# Editing a nanobody against a DUF2624 family protein

The target is a DUF2624 family protein from Bacillaceae, possibly one domain of it: MSNFLKEMIQKKLSQLSADELLHYAGQYGFSLDAREAQQIVMYVKQNNVDPFSANGREKMLRELAKITDIQTAKKAQKLFNELIQSYGLSHLFE

The starting nanobody, numbered sequentially along its chain: DVQLVESGGGLVQPGGSLRLSCAASGFTSSIEYMSWFRQAPGKEREFIGAIEAKTGSTYYADSEKGRFTISRDNSKNTLYLQMNSLRPEDTAVYYCAAIPETKGHFIPFLFYWGQGTLVTVSS

Structure prediction before any mutation:
Amino acid sequence: MSNFLKEMIQKKLSQLSADELLHYAGQYGFSLDAREAQQIVMYVKQNNVDPFSANGREKMLRELAKITDIQTAKKAQKLFNELIQSYGLSHLFE
Amino acid sequence: DVQLVESGGGLVQPGGSLRLSCAASGFTSSIEYMSWFRQAPGKEREFIGAIEAKTGSTYYADSEKGRFTISRDNSKNTLYLQMNSLRPEDTAVYYCAAIPETKGHFIPFLFYWGQGTLVTVSS
Repeated sequence: MSNFLKEMIQKKLSQLSADELLHYAGQYGFSLDAREAQQIVMYVKQNNVDPFSANGREKMLRELAKITDIQTAKKAQKLFNELIQSYGLSHLFE
Repeated sequence: DVQLVESGGGLVQPGGSLRLSCAASGFTSSIEYMSWFRQAPGKEREFIGAIEAKTGSTYYADSEKGRFTISRDNSKNTLYLQMNSLRPEDTAVYYCAAIPETKGHFIPFLFYWGQGTLVTVSS
């Protein structure tokens, strides 16, 4: 059960494109430009990111803040917490 | 516009059976997985199982012990949940969810969800 959901989430994360990120980030109120979106996607694809551990998420959020800014990273953290709670997926994440 | 509409919920006695349906429409890309979740009063939403659209392969939560069967009708784009030997603890709102292929527009934190259908198991 949790292995399937984690694998599916990780698969979808690794398949994210810069165009998809720009499109959906705008829908969630983020002001990303194309260069930032490309850098975020490159980071995710070139690193073995672990969104399920607290340490892995902290590293991802630090890199997001470097690529964009601290306020964007804080907004992303808040959105993530809201989504996993809304979807009933909190048990998958540390 | 993407829509998932569950139906078939209602009141059923313990030991009874019920079949839920979920009709999917408005998807511009192929659906990769369809799944069932449920949420009992006062509890977190719980994964029941999923079906892969291309292969028909099914995946069930470890806690699920064979009373529920997921199936899909490709010609009608409809997901089913057959529930047998129902118990009062199965009382919940049952949700359909869909996960499209990434070639279409995909957000890694977004699933498409239905509105839910209430199943009440009581004497």

All structures and changes in binding described here come from computer prediction, with no laboratory measurement.

## Leucine in place of Tyr33

What does leucine in place of Tyr33, in CDR1, do? It is predicted to destabilize the complex. The tyrosine rests against the target's Phe4 and Met8, so its ring may matter, but the mutant cannot be placed reliably enough to show what leucine does.

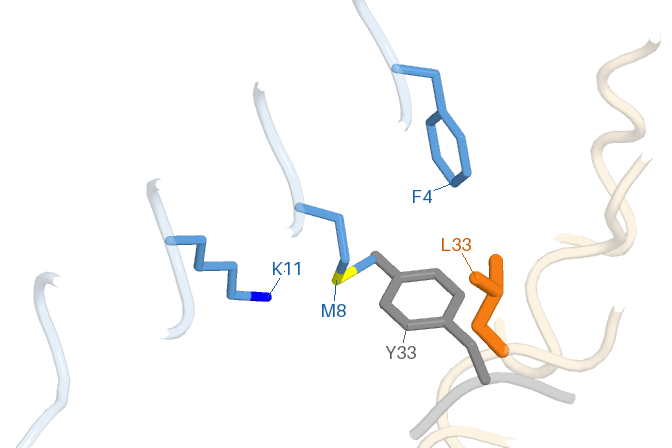
Leucine (orange) in place of Tyr33 (gray), with target Phe4, Met8 and Lys11 (blue). Throughout, dashed lines are the polar contacts of just the one model drawn; the description keeps to bonds found in a majority of the models.

## Serine in place of Phe106

How does serine in place of Phe106, in CDR3, fare? The edit is computed to be favorable, making this the best design so far. Phenylalanine only grazes target Leu16. In a shifted pose, serine sits against Leu16 and hydrogen-bonds to the target's Glu20 and Ser17 backbone, while the binder's His105 backbone bonds to target Lys12 and Glu20. This polar network apparently outweighs losses elsewhere, including a salt bridge.

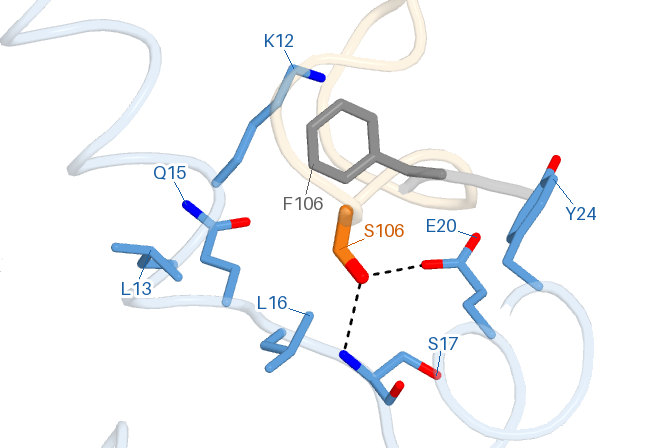
Serine in place of Phe106, with target residues including Leu16, Ser17 and Glu20.

## Histidine in place of Gly104

With Ser106 kept, what about histidine in place of Gly104 in CDR3? Predicted stability is about the same, so glycine stays. Either residue merely brushes target Glu20, and the loss of binder His105's backbone bond to that glutamate seems to cost little.

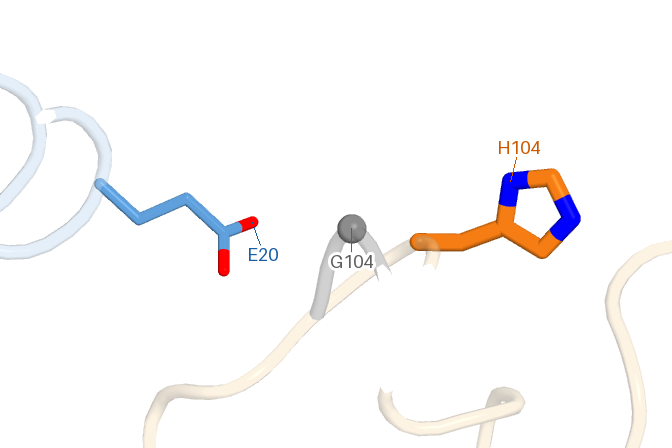
Histidine in place of Gly104, with target Glu20.

## Tyrosine in place of Phe109

What comes of tyrosine in place of Phe109 in CDR3? It is computed to be unfavorable. Phenylalanine nestles among target Ile9, Phe80, Ile84, Tyr87, Leu89 and Phe93, a largely nonpolar pocket that probably has little use for a hydroxyl. The pose shifts, leaving tyrosine outside the pocket, skimming target Tyr24 and Gln27.

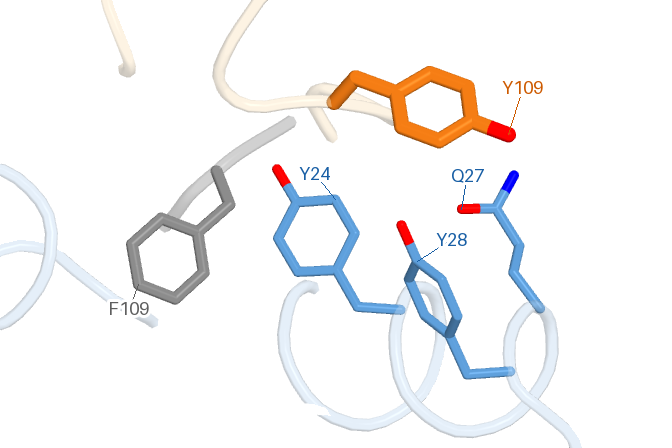
Tyrosine in place of Phe109, old binder overlaid on the new pose, with target Tyr24, Gln27 and Tyr28.

## Isoleucine in place of Ser106

And isoleucine in place of Ser106? This edit is predicted to destabilize the complex. Isoleucine hardly reaches target Glu20, and serine's hydrogen bonds to Ser17 and Glu20 vanish. With phenylalanine also inferior, this position seems to suit a small polar side chain.

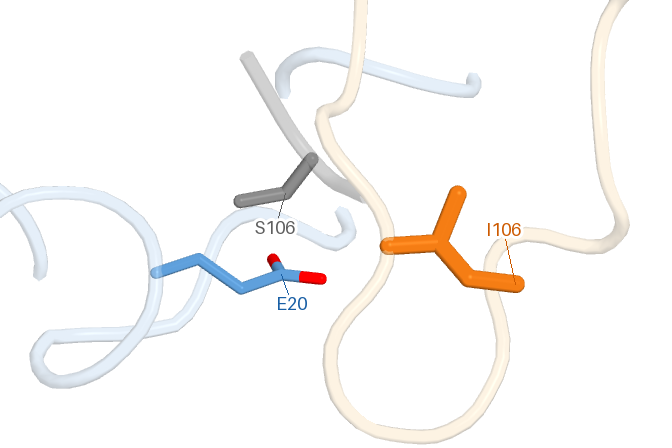
Isoleucine in place of Ser106, overlaid in the new pose, with target Glu20.

## Glutamate in place of Phe109

What happens with glutamate in place of Phe109? The computed effect is unfavorable. Glutamate gives up the nonpolar pocket and the backbone bond to target Tyr87 for a glancing contact with target Gln27. Burying a charge is costly, which may explain why it stays out.

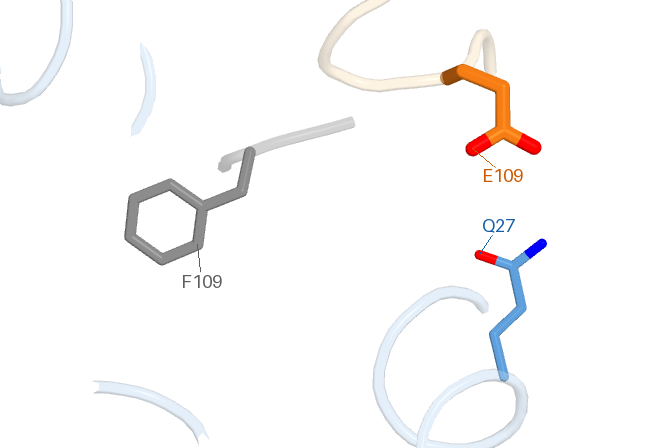
Glutamate in place of Phe109, overlaid in the new pose, with target Gln27.

## Methionine in place of Phe109

How does methionine in place of Phe109 compare with the best design so far? It too is predicted to destabilize the complex. The binder shifts, and methionine lies loosely by target Tyr24 and Tyr28. Being nonpolar is apparently not enough, and the shape of the phenyl ring may matter as well.

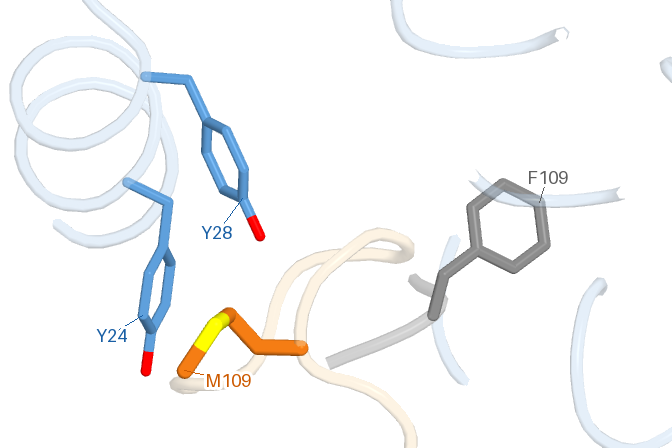
Methionine in place of Phe109, overlaid in the new pose, with target Tyr24 and Tyr28.

## Glycine in place of Ile107

What should we expect from glycine in place of Ile107 in CDR3? It is predicted to stabilize the complex and joins Ser106 in the best design so far. Isoleucine leans on target Glu20, Leu21 and Tyr24, whereas glycine scarcely meets the target.

The pose changes, however. Binder Thr102 and the Phe109 backbone gain hydrogen bonds to target Lys12, and the binder's His105 backbone trades target Lys12 and Glu20 for His23. Removing a side chain plausibly lets the whole loop settle better.

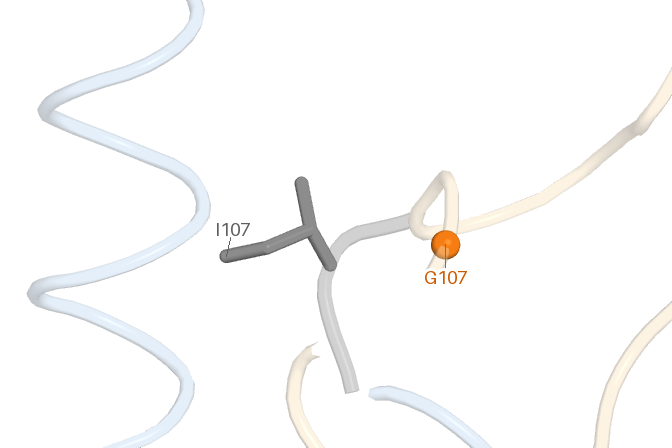
Glycine in place of Ile107, overlaid in the new pose.

## Arginine in place of Thr102

In this new arrangement, what does arginine in place of Thr102 in CDR3 do? The edit is computed to be unfavorable. Threonine hydrogen-bonds to target Lys12 and Gln15 and fits against Leu16, while arginine finds no lasting partner. A long, positive side chain may be ill suited beside that lysine.

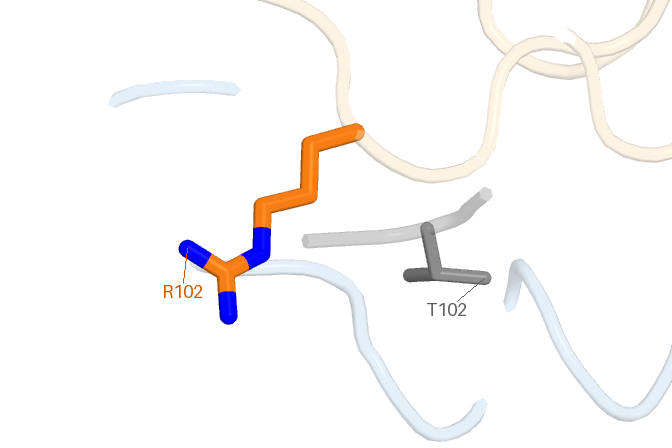
Arginine in place of Thr102, overlaid in the new pose.

## Tyrosine in place of Glu101

What about tyrosine in place of Glu101, next door in CDR3? It is predicted to stabilize the complex and is carried forward with Ser106 and Gly107. Both residues only graze target Lys12, with tyrosine also brushing Tyr24, so direct contacts do not explain the gain. A new bond from the binder's Gly107 backbone to target Gln27 suggests an indirect effect.

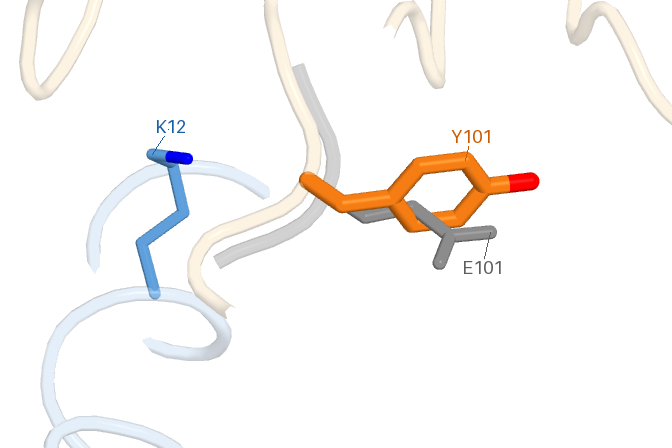
Tyrosine in place of Glu101, with target Lys12.

## Arginine in place of Thr102, beside Tyr101

With Tyr101 present, how does arginine in place of Thr102 fare? Again the computed result is unfavorable. Arginine now contacts target Gln15 and forms a salt bridge with Glu20, but threonine's hydrogen bonds to target Lys12, Gln15 and Tyr24 are gone. The new charge pair seems too little compensation.

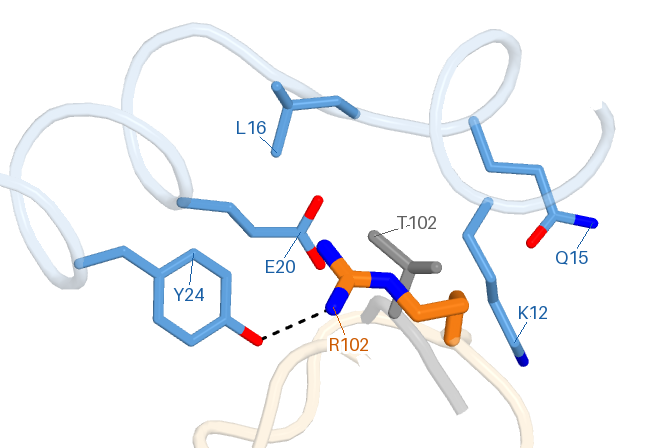
Arginine in place of Thr102, with target residues including Lys12, Gln15 and Glu20.

## Glutamine in place of Lys103

What follows from glutamine in place of Lys103 in CDR3? The edit is computed to be roughly neutral and is not kept. Both side chains only skim target Glu20, so lysine's charge probably contributes little.

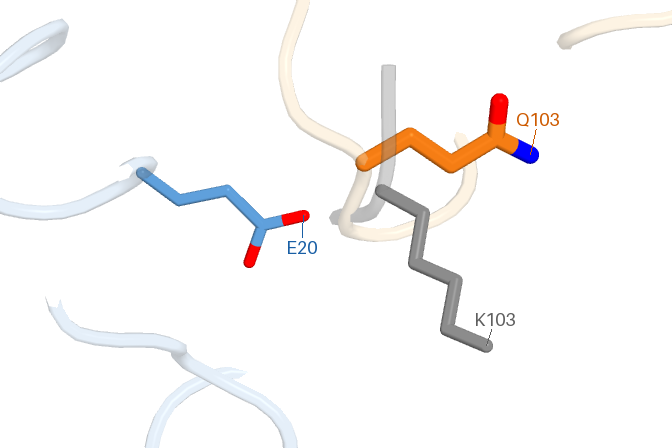
Glutamine in place of Lys103, with target Glu20.

## Methionine in place of Gly107

How does the complex respond to methionine in place of Gly107? It is predicted to be strongly destabilized. Methionine takes up isoleucine's former contacts with target Glu20, Leu21 and Tyr24, and the backbone bond to Gln27 disappears. As the pose shifts, binder Thr102 loses interactions with target Gln15, Leu16 and Tyr24. The side chain seems to draw the loop back toward its earlier arrangement.

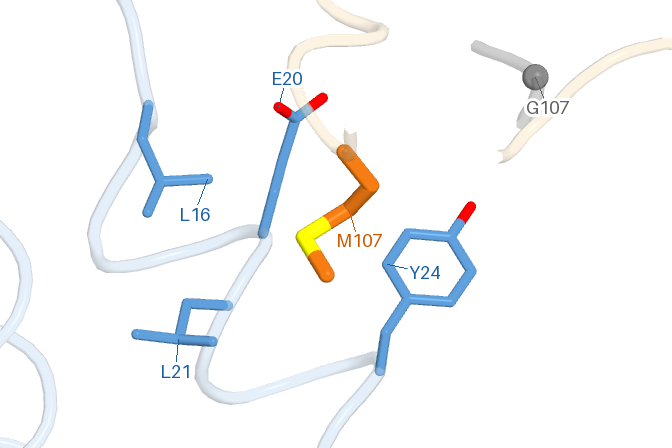
Methionine in place of Gly107, overlaid in the new pose, with target Leu16, Glu20, Leu21 and Tyr24.

## Proline in place of Leu110

What is the effect of proline in place of Leu110 in CDR3? It is computed to be highly unfavorable. Leucine spans target Met8, Lys12 and Tyr87, while proline reaches only Met8. Binder Thr102 also loses its packing against target Gln15 and Leu16, suggesting that proline's rigid backbone disturbs the wider loop.

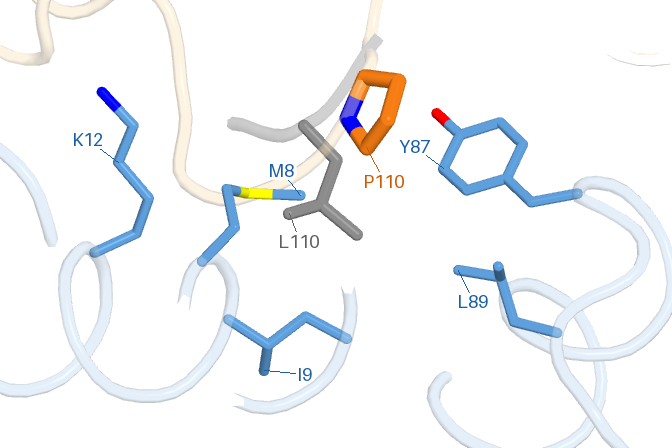
Proline in place of Leu110, with target residues including Met8, Lys12 and Tyr87.

## Arginine in place of His105

Where does arginine in place of His105, in CDR3, leave us? Predicted stability hardly moves, and histidine stays. Arginine preserves the packing against target Glu20 and His23 and the backbone bond to His23, which may be why it is tolerated. Its added contact with target Asp19 brings no clear gain.

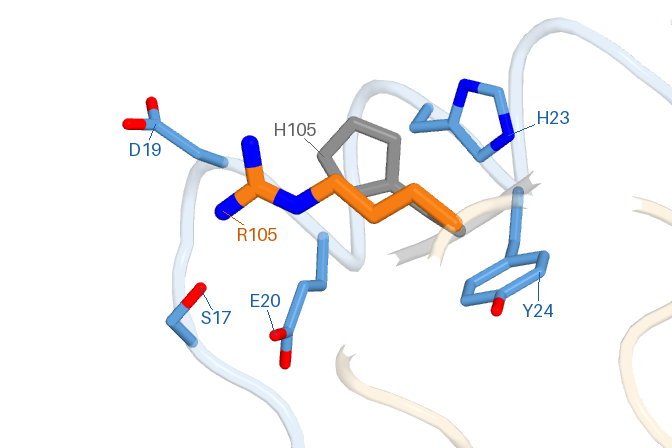
Arginine in place of His105, with target residues including Asp19, Glu20 and His23.

## Leucine in place of Phe109

What does leucine in place of Phe109 do? The edit is predicted to destabilize the complex. In the current pose, phenylalanine lies against target Lys12, Leu13, Leu16 and Tyr24, with a backbone bond to Lys12. Leucine retains only Tyr24, presumably because it cannot cover the same surface as the ring.

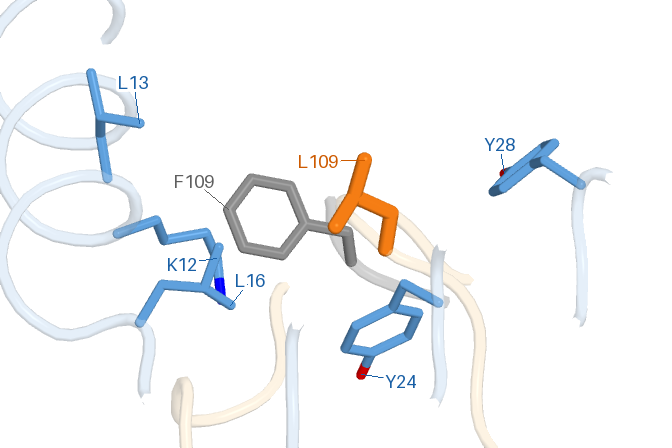
Leucine in place of Phe109, with target residues including Lys12, Leu13, Leu16 and Tyr24.

## Tryptophan in place of Gly107

And tryptophan in place of Gly107? This mutant is computed to be unfavorable. The large ring settles on target Leu16, Tyr24 and Tyr28, but the pose shifts and the backbone bond to Gln27 is lost. Binder Tyr33, Ile99 and Thr102 all lose some packing. As with isoleucine and methionine, local contact seems to come at the expense of the wider fit.

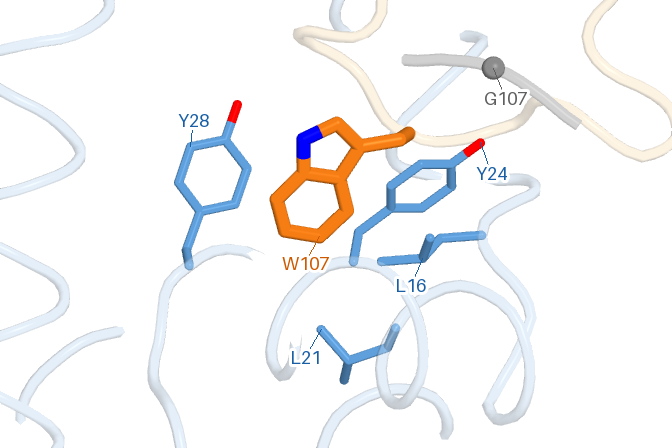
Tryptophan in place of Gly107, overlaid in the new pose, with target Leu16, Leu21, Tyr24 and Tyr28.

## Tyr101, Ser106 and Gly107 together

The best design overall has tyrosine in place of Glu101, serine in place of Phe106 and glycine in place of Ile107. Its complex is modelled with confidence and is predicted to be far more stable than the starting one.

Its sequence: DVQLVESGGGLVQPGGSLRLSCAASGFTSSIEYMSWFRQAPGKEREFIGAIEAKTGSTYYADSEKGRFTISRDNSKNTLYLQMNSLRPEDTAVYYCAAIPYTKGHSGPFLFYWGQGTLVTVSS

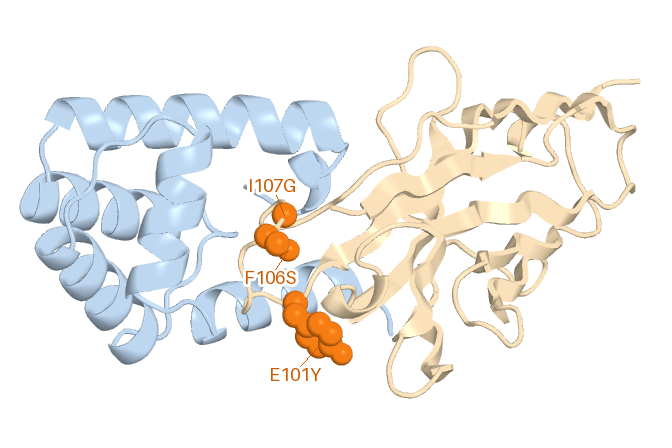
The whole final complex, with the target pale blue, the binder pale orange and the changed side chains as orange spheres.

So what does this target want from a binder? The predictions favor nonpolar cover for its helices. Binder Tyr33, Phe47, Tyr59 and Ile99 gather around target Phe4, while binder Leu110, Phe111 and Trp113 meet target Tyr87, though most of these positions are untested. Among the residues tried, the preferred ones are tyrosine at 33, the plain aromatic ring of phenylalanine at 109 and leucine at 110.

Elsewhere in CDR3, the predictions favor small residues that let the loop hydrogen-bond to target Lys12, Gln15, His23, Tyr24 and Gln27, notably threonine at 102 and glycine at 107. Serine is preferred at 106, although its bonds belong to an earlier pose, and tyrosine at 101 helps for unclear reasons. Positions 103 to 105 tolerate the edits tried. The predictions argue against arginine at 102, proline at 110, replacing Phe109, and bulky nonpolar side chains at 106 or 107, even when they make contacts of their own.